# Fitting a minibinder to an HxlR-type helix-turn-helix protein

The surface this binder covers is mostly helical and rich in arginine, with a patch of aromatic and aliphatic side chains among the charges. It belongs to an HTH hxlR-type domain-containing protein from Pseudomonadota.

Target sequence: MKRSATGCSVEEAMRLLGGRWRLLVVSYLLDGPKRFNDLRRDIPGISQRMLTLDLRSLEQVGLVQRTVFAEVPVKVEYQLTEDGQRLRPIVEIMRDFGLWLKTRPERETGRRLIAAVEEGAGNGVPRNV

Starting minibinder, 63 residues: DDDDDFERTLERLGRAYARRHGLDPDDARVKRDFEDQAAAFLVPRGGPDAEDLRAFRRFLERQ

Predicted structure:
């Protein structure tokens, strides 16, 4: 955790926001506090294990906070911190870019770009050979 | 595959917990409440591994 491999600020951001689900979790928390089960239902395909890891990571870096209500059964809500709210414009830019990719005029290059995006969303990393 | 093992273990724990407390383990509300309870325990801990699940089981047994 000392520093990025390149010293690049983009790499630092990717270390906090990387992965298939983390920025998506942030995007749903922009709507306000959510319980764990709410996020599970909002994000089809995320596992309990992965959501647990992502929330822990976001909390550890100060982008998400937990509020525990002393009730029976216990009620816990997750919400963005003030620092986490800084991610709103990043989420908006990502959404806009994704929309542009899906609505580009049909051209040979455009089809290949769209296919690569869909594969990248599922894989995200070049081959490790 | 670790995800599958983790979820199966939590499902077993949730069903046992529900039965012990006189709740219907197939009731959707019971399942949702258990999922939230599990997250309340597991999110602040090191990682959702086998040791964390065993600790959660012991916690549930004291409920």

All structures and outcomes here are computed predictions, untested by experiment. Each step makes substitutions in the working design, the best binder so far.

## Step 1

What does leucine in place of Val43 do?

Result: It is predicted to weaken binding greatly. Val43, on binder helix 2, nestles against target Thr52, Leu55, Arg56 and Tyr78. Leucine is longer and branches farther out, so it may fit poorly, though the variant cannot be placed reliably.

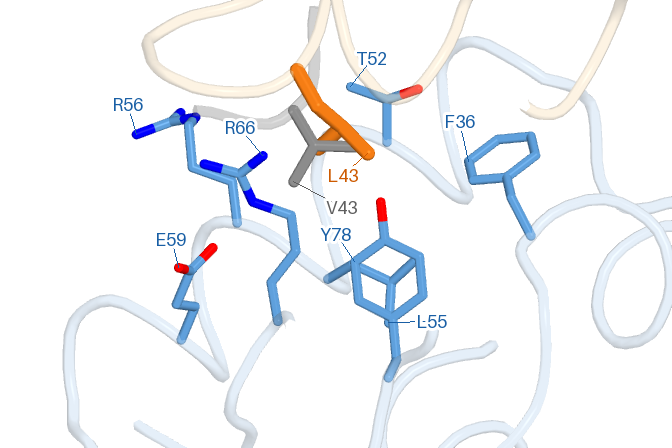
Leucine (orange) in place of Val43 (gray), with target residues including Thr52, Leu55 and Tyr78 (blue). In every panel, a dashed line is a polar contact in that particular model; only those that persist from model to model count as bonds in the text.

## Step 2

What about alanine in place of Arg32, leucine in place of Glu35 and aspartate in place of Pro48?

Result: The combination is predicted to be deleterious, and its binding geometry is uncertain. Binder Arg32 originally touches target Asn37, and Pro48 meets target Arg49, Thr52 and Leu53. Leucine cannot reproduce Glu35's salt bridge to target Arg40 or its hydrogen bond to Asn37, one possible cost among several.

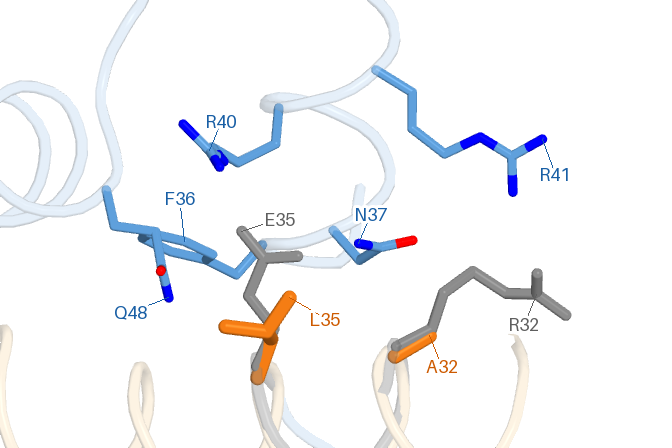
Leucine in place of Glu35 and alanine in place of Arg32, overlaid on the earlier pose near target Asn37, Arg40 and Arg41.

## Step 3

How does the binder fare with serine in place of both Asp3 and Ala40, and histidine in place of Arg45?

Result: It is predicted to bind worse, with no dependable placement. Binder Asp3 hydrogen-bonds to target Ser47 and pairs with Arg49, so losing its charge may matter, although the other substitutions could contribute.

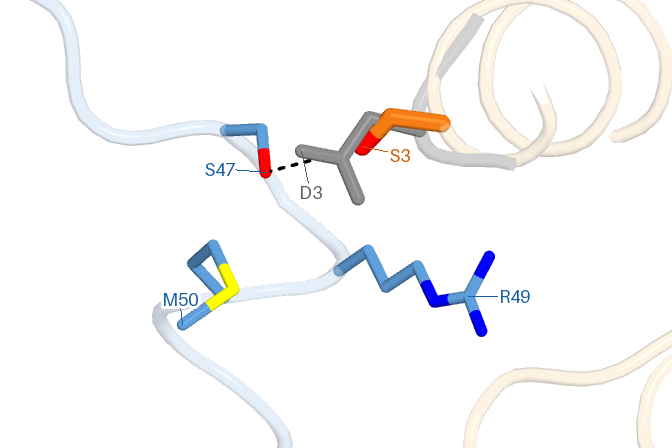
Serine in place of Asp3, near target Ser47 and Arg49.

## Step 4

What follows from leucine in place of Asp33, alanine in place of Asp36 and phenylalanine in place of Leu42?

Result: Together they are predicted to destabilize the complex severely. Binder Asp36 forms a salt bridge with target Arg35 and a hydrogen bond to the Asn37 backbone, while the other two hardly reach the target. Removing acids near Arg35 is a plausible cause, but the new arrangement is uncertain.

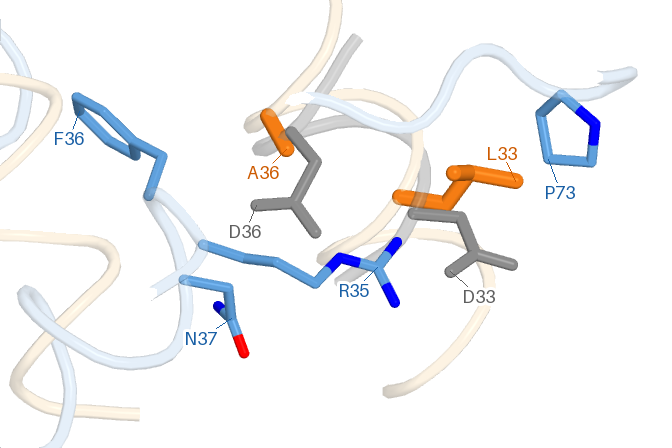
Alanine in place of Asp36 and leucine in place of Asp33, overlaid on the earlier pose near target Arg35 and Asn37.

## Step 5

Does glutamine in place of Arg45 matter?

Result: It is predicted to weaken binding. This binder loop residue hydrogen-bonds to target Arg56 through its backbone, which glutamine also has. With no trustworthy structure for the variant, the contacts leave the loss unexplained.

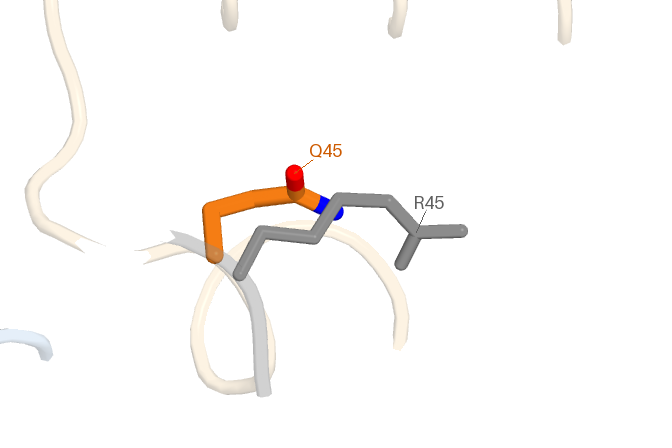
Glutamine in place of Arg45, with no target residue near enough to draw.

## Step 6

What happens with isoleucine in place of both Glu35 and Asp36, and aspartate in place of Gly46?

Result: The variant is predicted to bind far worse, in no clear orientation. Isoleucines cannot replace the salt bridges to target Arg40 and Arg35. Aspartate might also strain the binder loop where Gly46's backbone bonds to target Arg56.

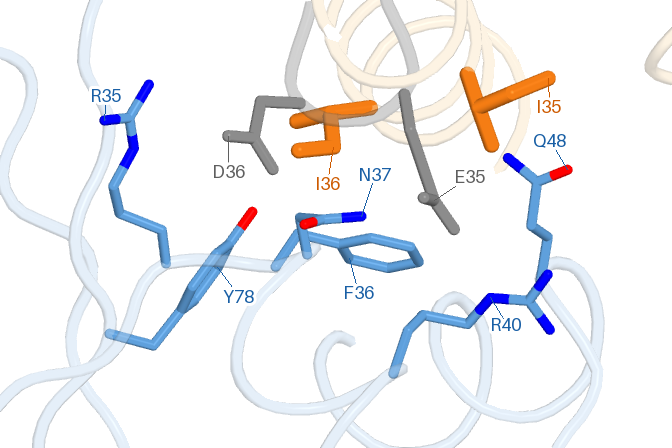
Isoleucine in place of Glu35 and Asp36, overlaid on the earlier pose near target Arg35, Asn37 and Arg40.

## Step 7

How about tryptophan in place of Pro48?

Result: Weaker binding is predicted. Proline's compact ring rests on target Arg49, Thr52 and Leu53. A bulky indole may crowd them or reshape the loop, though the modelled placement is too doubtful to tell.

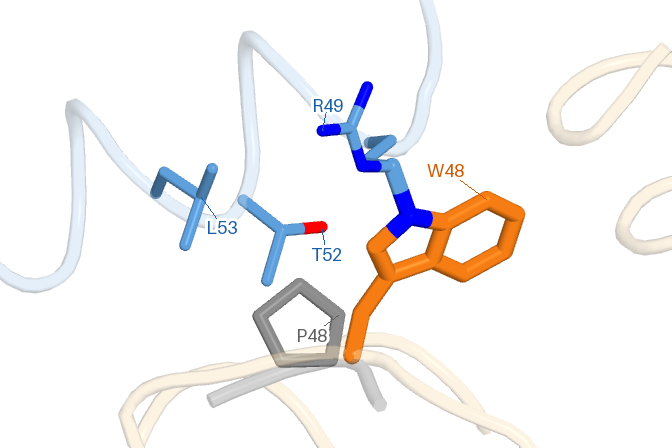
Tryptophan in place of Pro48, near target Arg49, Thr52 and Leu53.

## Step 8

What comes of alanine in place of both Val43 and Gly46, with isoleucine in place of Pro48?

Result: The set is predicted to be strongly deleterious, and no reliable complex emerges. Alanine probably underfills the space between target Leu55 and Tyr78, but its effect cannot be separated from the loop substitutions.

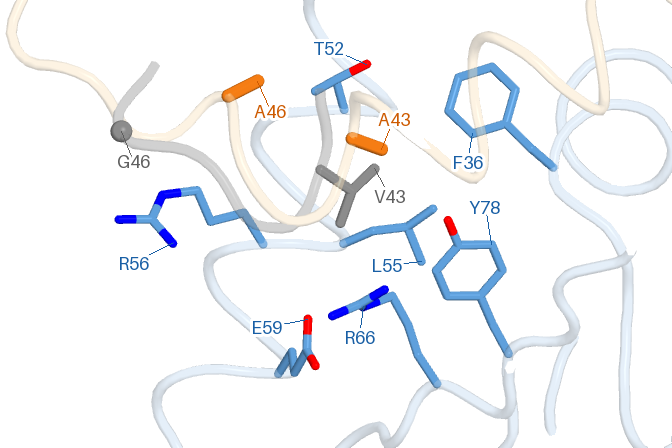
Alanine in place of Val43 and Gly46, overlaid on the earlier pose near target Leu55, Arg56 and Tyr78.

## Step 9

What is the effect of phenylalanine in place of Val43?

Result: It is predicted to destabilize the complex greatly. The geometry is again uncertain, but this and the leucine result suggest that the patch around target Leu55 has little room beyond a valine.

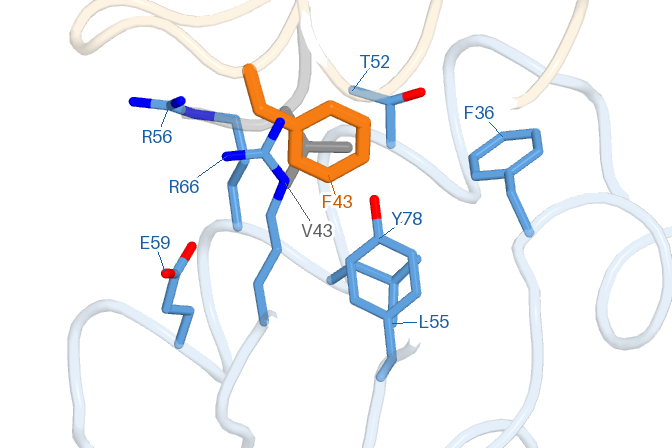
Phenylalanine in place of Val43, near target Thr52, Leu55 and Tyr78.

## Step 10

What does alanine in place of Arg32 do alone?

Result: It is predicted to strengthen binding and enters the working design. Alanine still touches target Asn37 but removes a positive charge beside target Arg41, probably relieving repulsion. Binder Asp36 gains a hydrogen bond to the backbone of target Phe36, while binder Glu35 loses contact with that residue.

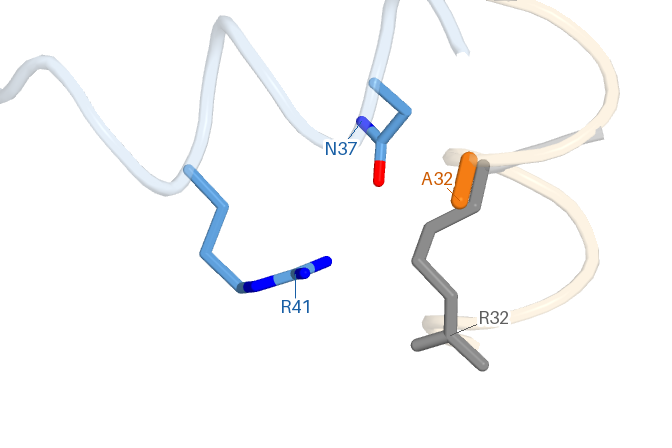
Alanine in place of Arg32, near target Asn37 and Arg41.

## Step 11

What about alanine in place of both Asp2 and Pro44, and tyrosine in place of Phe59?

Result: Binding is predicted to weaken sharply. Pro44 lies against target Arg66, which alanine only grazes, and binder Val43 loses target Tyr78. Binder positions 2 and 59 make little or no contact either way, so the proline's loss is the likeliest cause, though unproven.

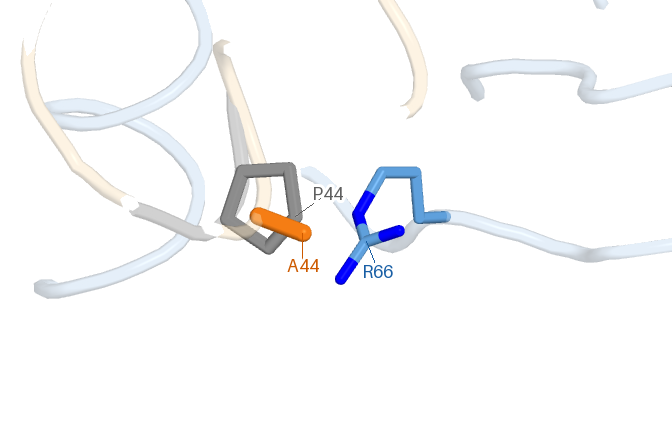
Alanine in place of Pro44, near target Arg66.

## Step 12

With Ala32 in the binder, how does glutamine in place of Arg45 fare?

Result: It is again predicted to be deleterious. The backbone bond to target Arg56 survives, but binder Asp3 and Pro48 stop packing against target Arg49, suggesting an indirect shift.

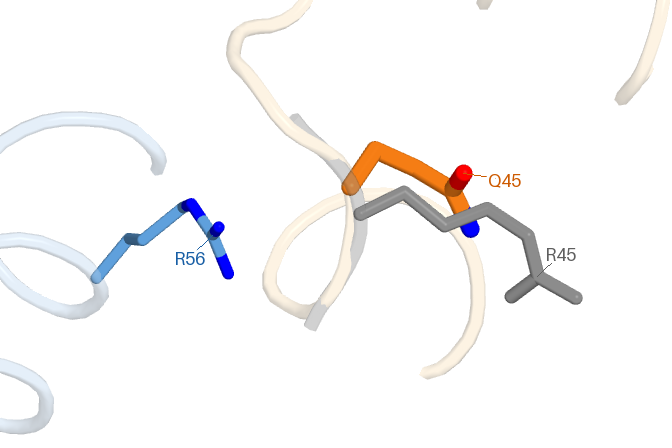
Glutamine in place of Arg45, near target Arg56.

## Step 13

What happens with serine in place of Asp1, tyrosine in place of Phe6 and glutamine in place of Arg45?

Result: The variant is predicted to bind far better, and all three substitutions join the working design. On binder helix 1, Phe6 touches target Gln48 and Arg49, whereas tyrosine keeps only Arg49. Position 1 has no lasting contact, and Gln45 retains the backbone bond.

Binder Glu35 gains packing against target Phe36 and Arg40, and binder Leu42 gains a backbone hydrogen bond to target Arg56, while binder Pro48 loses its contacts. The binder appears to reseat, though this step alone cannot credit any one substitution.

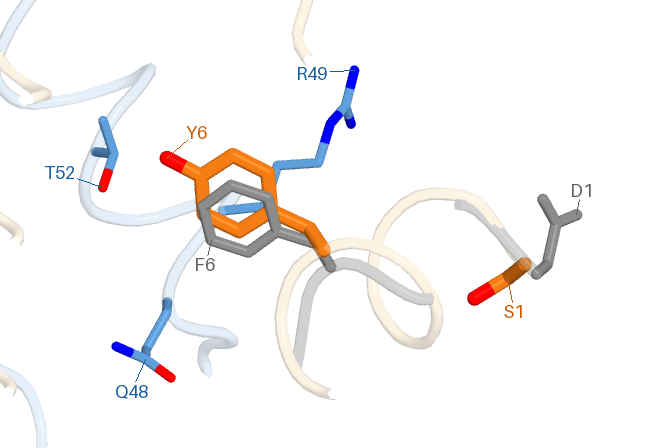
Tyrosine in place of Phe6 and serine in place of Asp1, with target Gln48, Arg49 and Thr52.

## Step 14

What does alanine in place of Pro44 do by itself?

Result: It is predicted to weaken binding greatly, leaving the binder's position in doubt. Proline probably serves both by touching target Arg66 and by stiffening the backbone just after binder Val43.

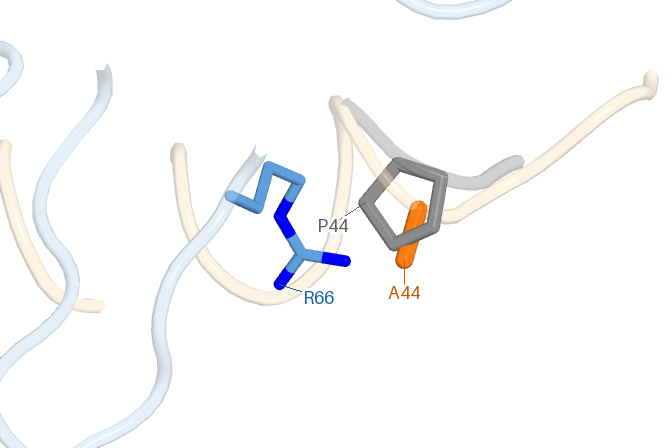
Alanine in place of Pro44, with target Arg66.

## Step 15

How about asparagine in place of Asp36, alanine in place of Pro44 and serine in place of Gly46?

Result: These are predicted to destabilize the complex. Asparagine bonds to the backbones of target Phe36 and Asn37 but gives up the Arg35 salt bridge. Alanine scarcely reaches target Arg66, and serine, like glycine here, only brushes target Arg56. The contacts do not settle why the loss is milder than with alanine alone.

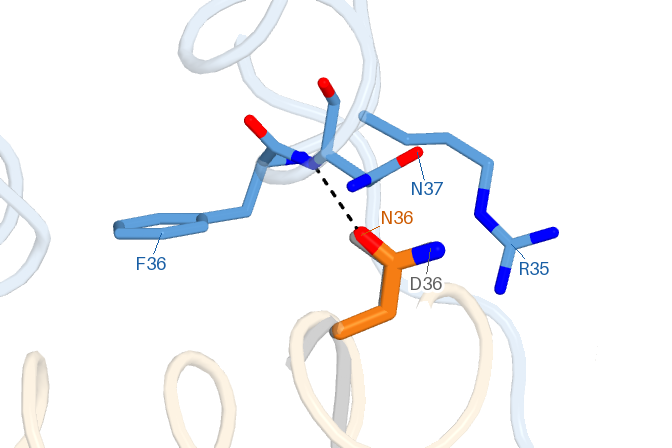
Asparagine in place of Asp36, near target Arg35, Phe36 and Asn37.

## Step 16

What follows from phenylalanine in place of Tyr6?

Result: The variant is predicted to bind far worse. The ring regains target Gln48, and binder Pro48 returns to target Thr52 and Leu53, but binder Glu35 loses packing against target Phe36 and Arg40. This isolates the tyrosine hydroxyl as important. It shows no hydrogen bond to the target, so it may act by altering how the binder sits.

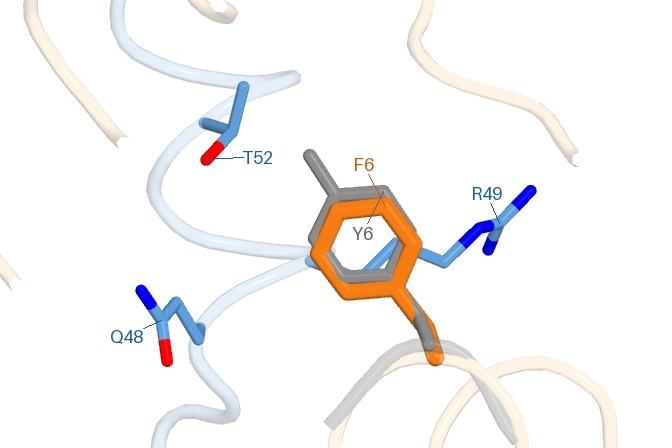
Phenylalanine in place of Tyr6, near target Gln48, Arg49 and Thr52.

## What this target wants

The best design comes from step 13 and is predicted to bind far better than the start, with a confidently modelled interface. It carries serine in place of Asp1, tyrosine in place of Phe6, alanine in place of Arg32 and glutamine in place of Arg45.

Final sequence: SDDDDYERTLERLGRAYARRHGLDPDDARVKADFEDQAAAFLVPQGGPDAEDLRAFRRFLERQ

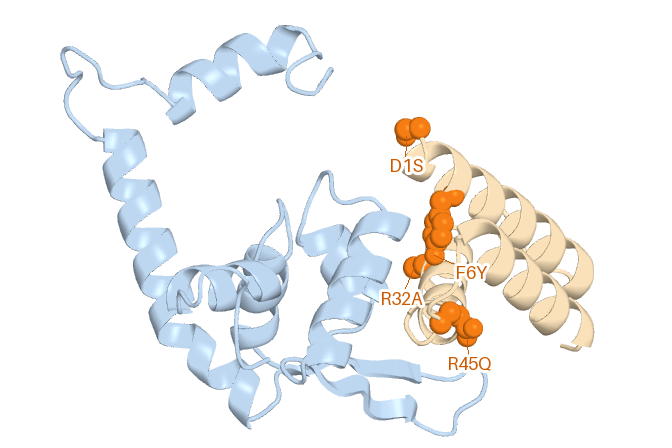
The final complex, target pale blue and binder pale orange, with side chains that differ from the start as orange spheres.

The predictions favor acids facing the target's arginines: binder Asp3 and Asp49 at Arg49, Glu7 and Glu35 at Arg40, Asp33 and Asp36 at Arg35, and Asp52 at Arg56. They also favor the binder's compact Val43 against target Leu55 and Tyr78, followed by rigid Pro44, with the nearby backbone bonding to target Arg56. Tyrosine is preferred to phenylalanine at binder position 6, and neutral alanine to arginine at 32.

They disfavor positive charge beside target Arg41, larger side chains at binder position 43 and tryptophan at 48. Hydrophobic replacements for the helix 2 acids also look costly, although they are tried only in combination. Ser1 and Gln45 have no demonstrated benefit of their own, and glutamine alone is predicted to be deleterious both times it is tried.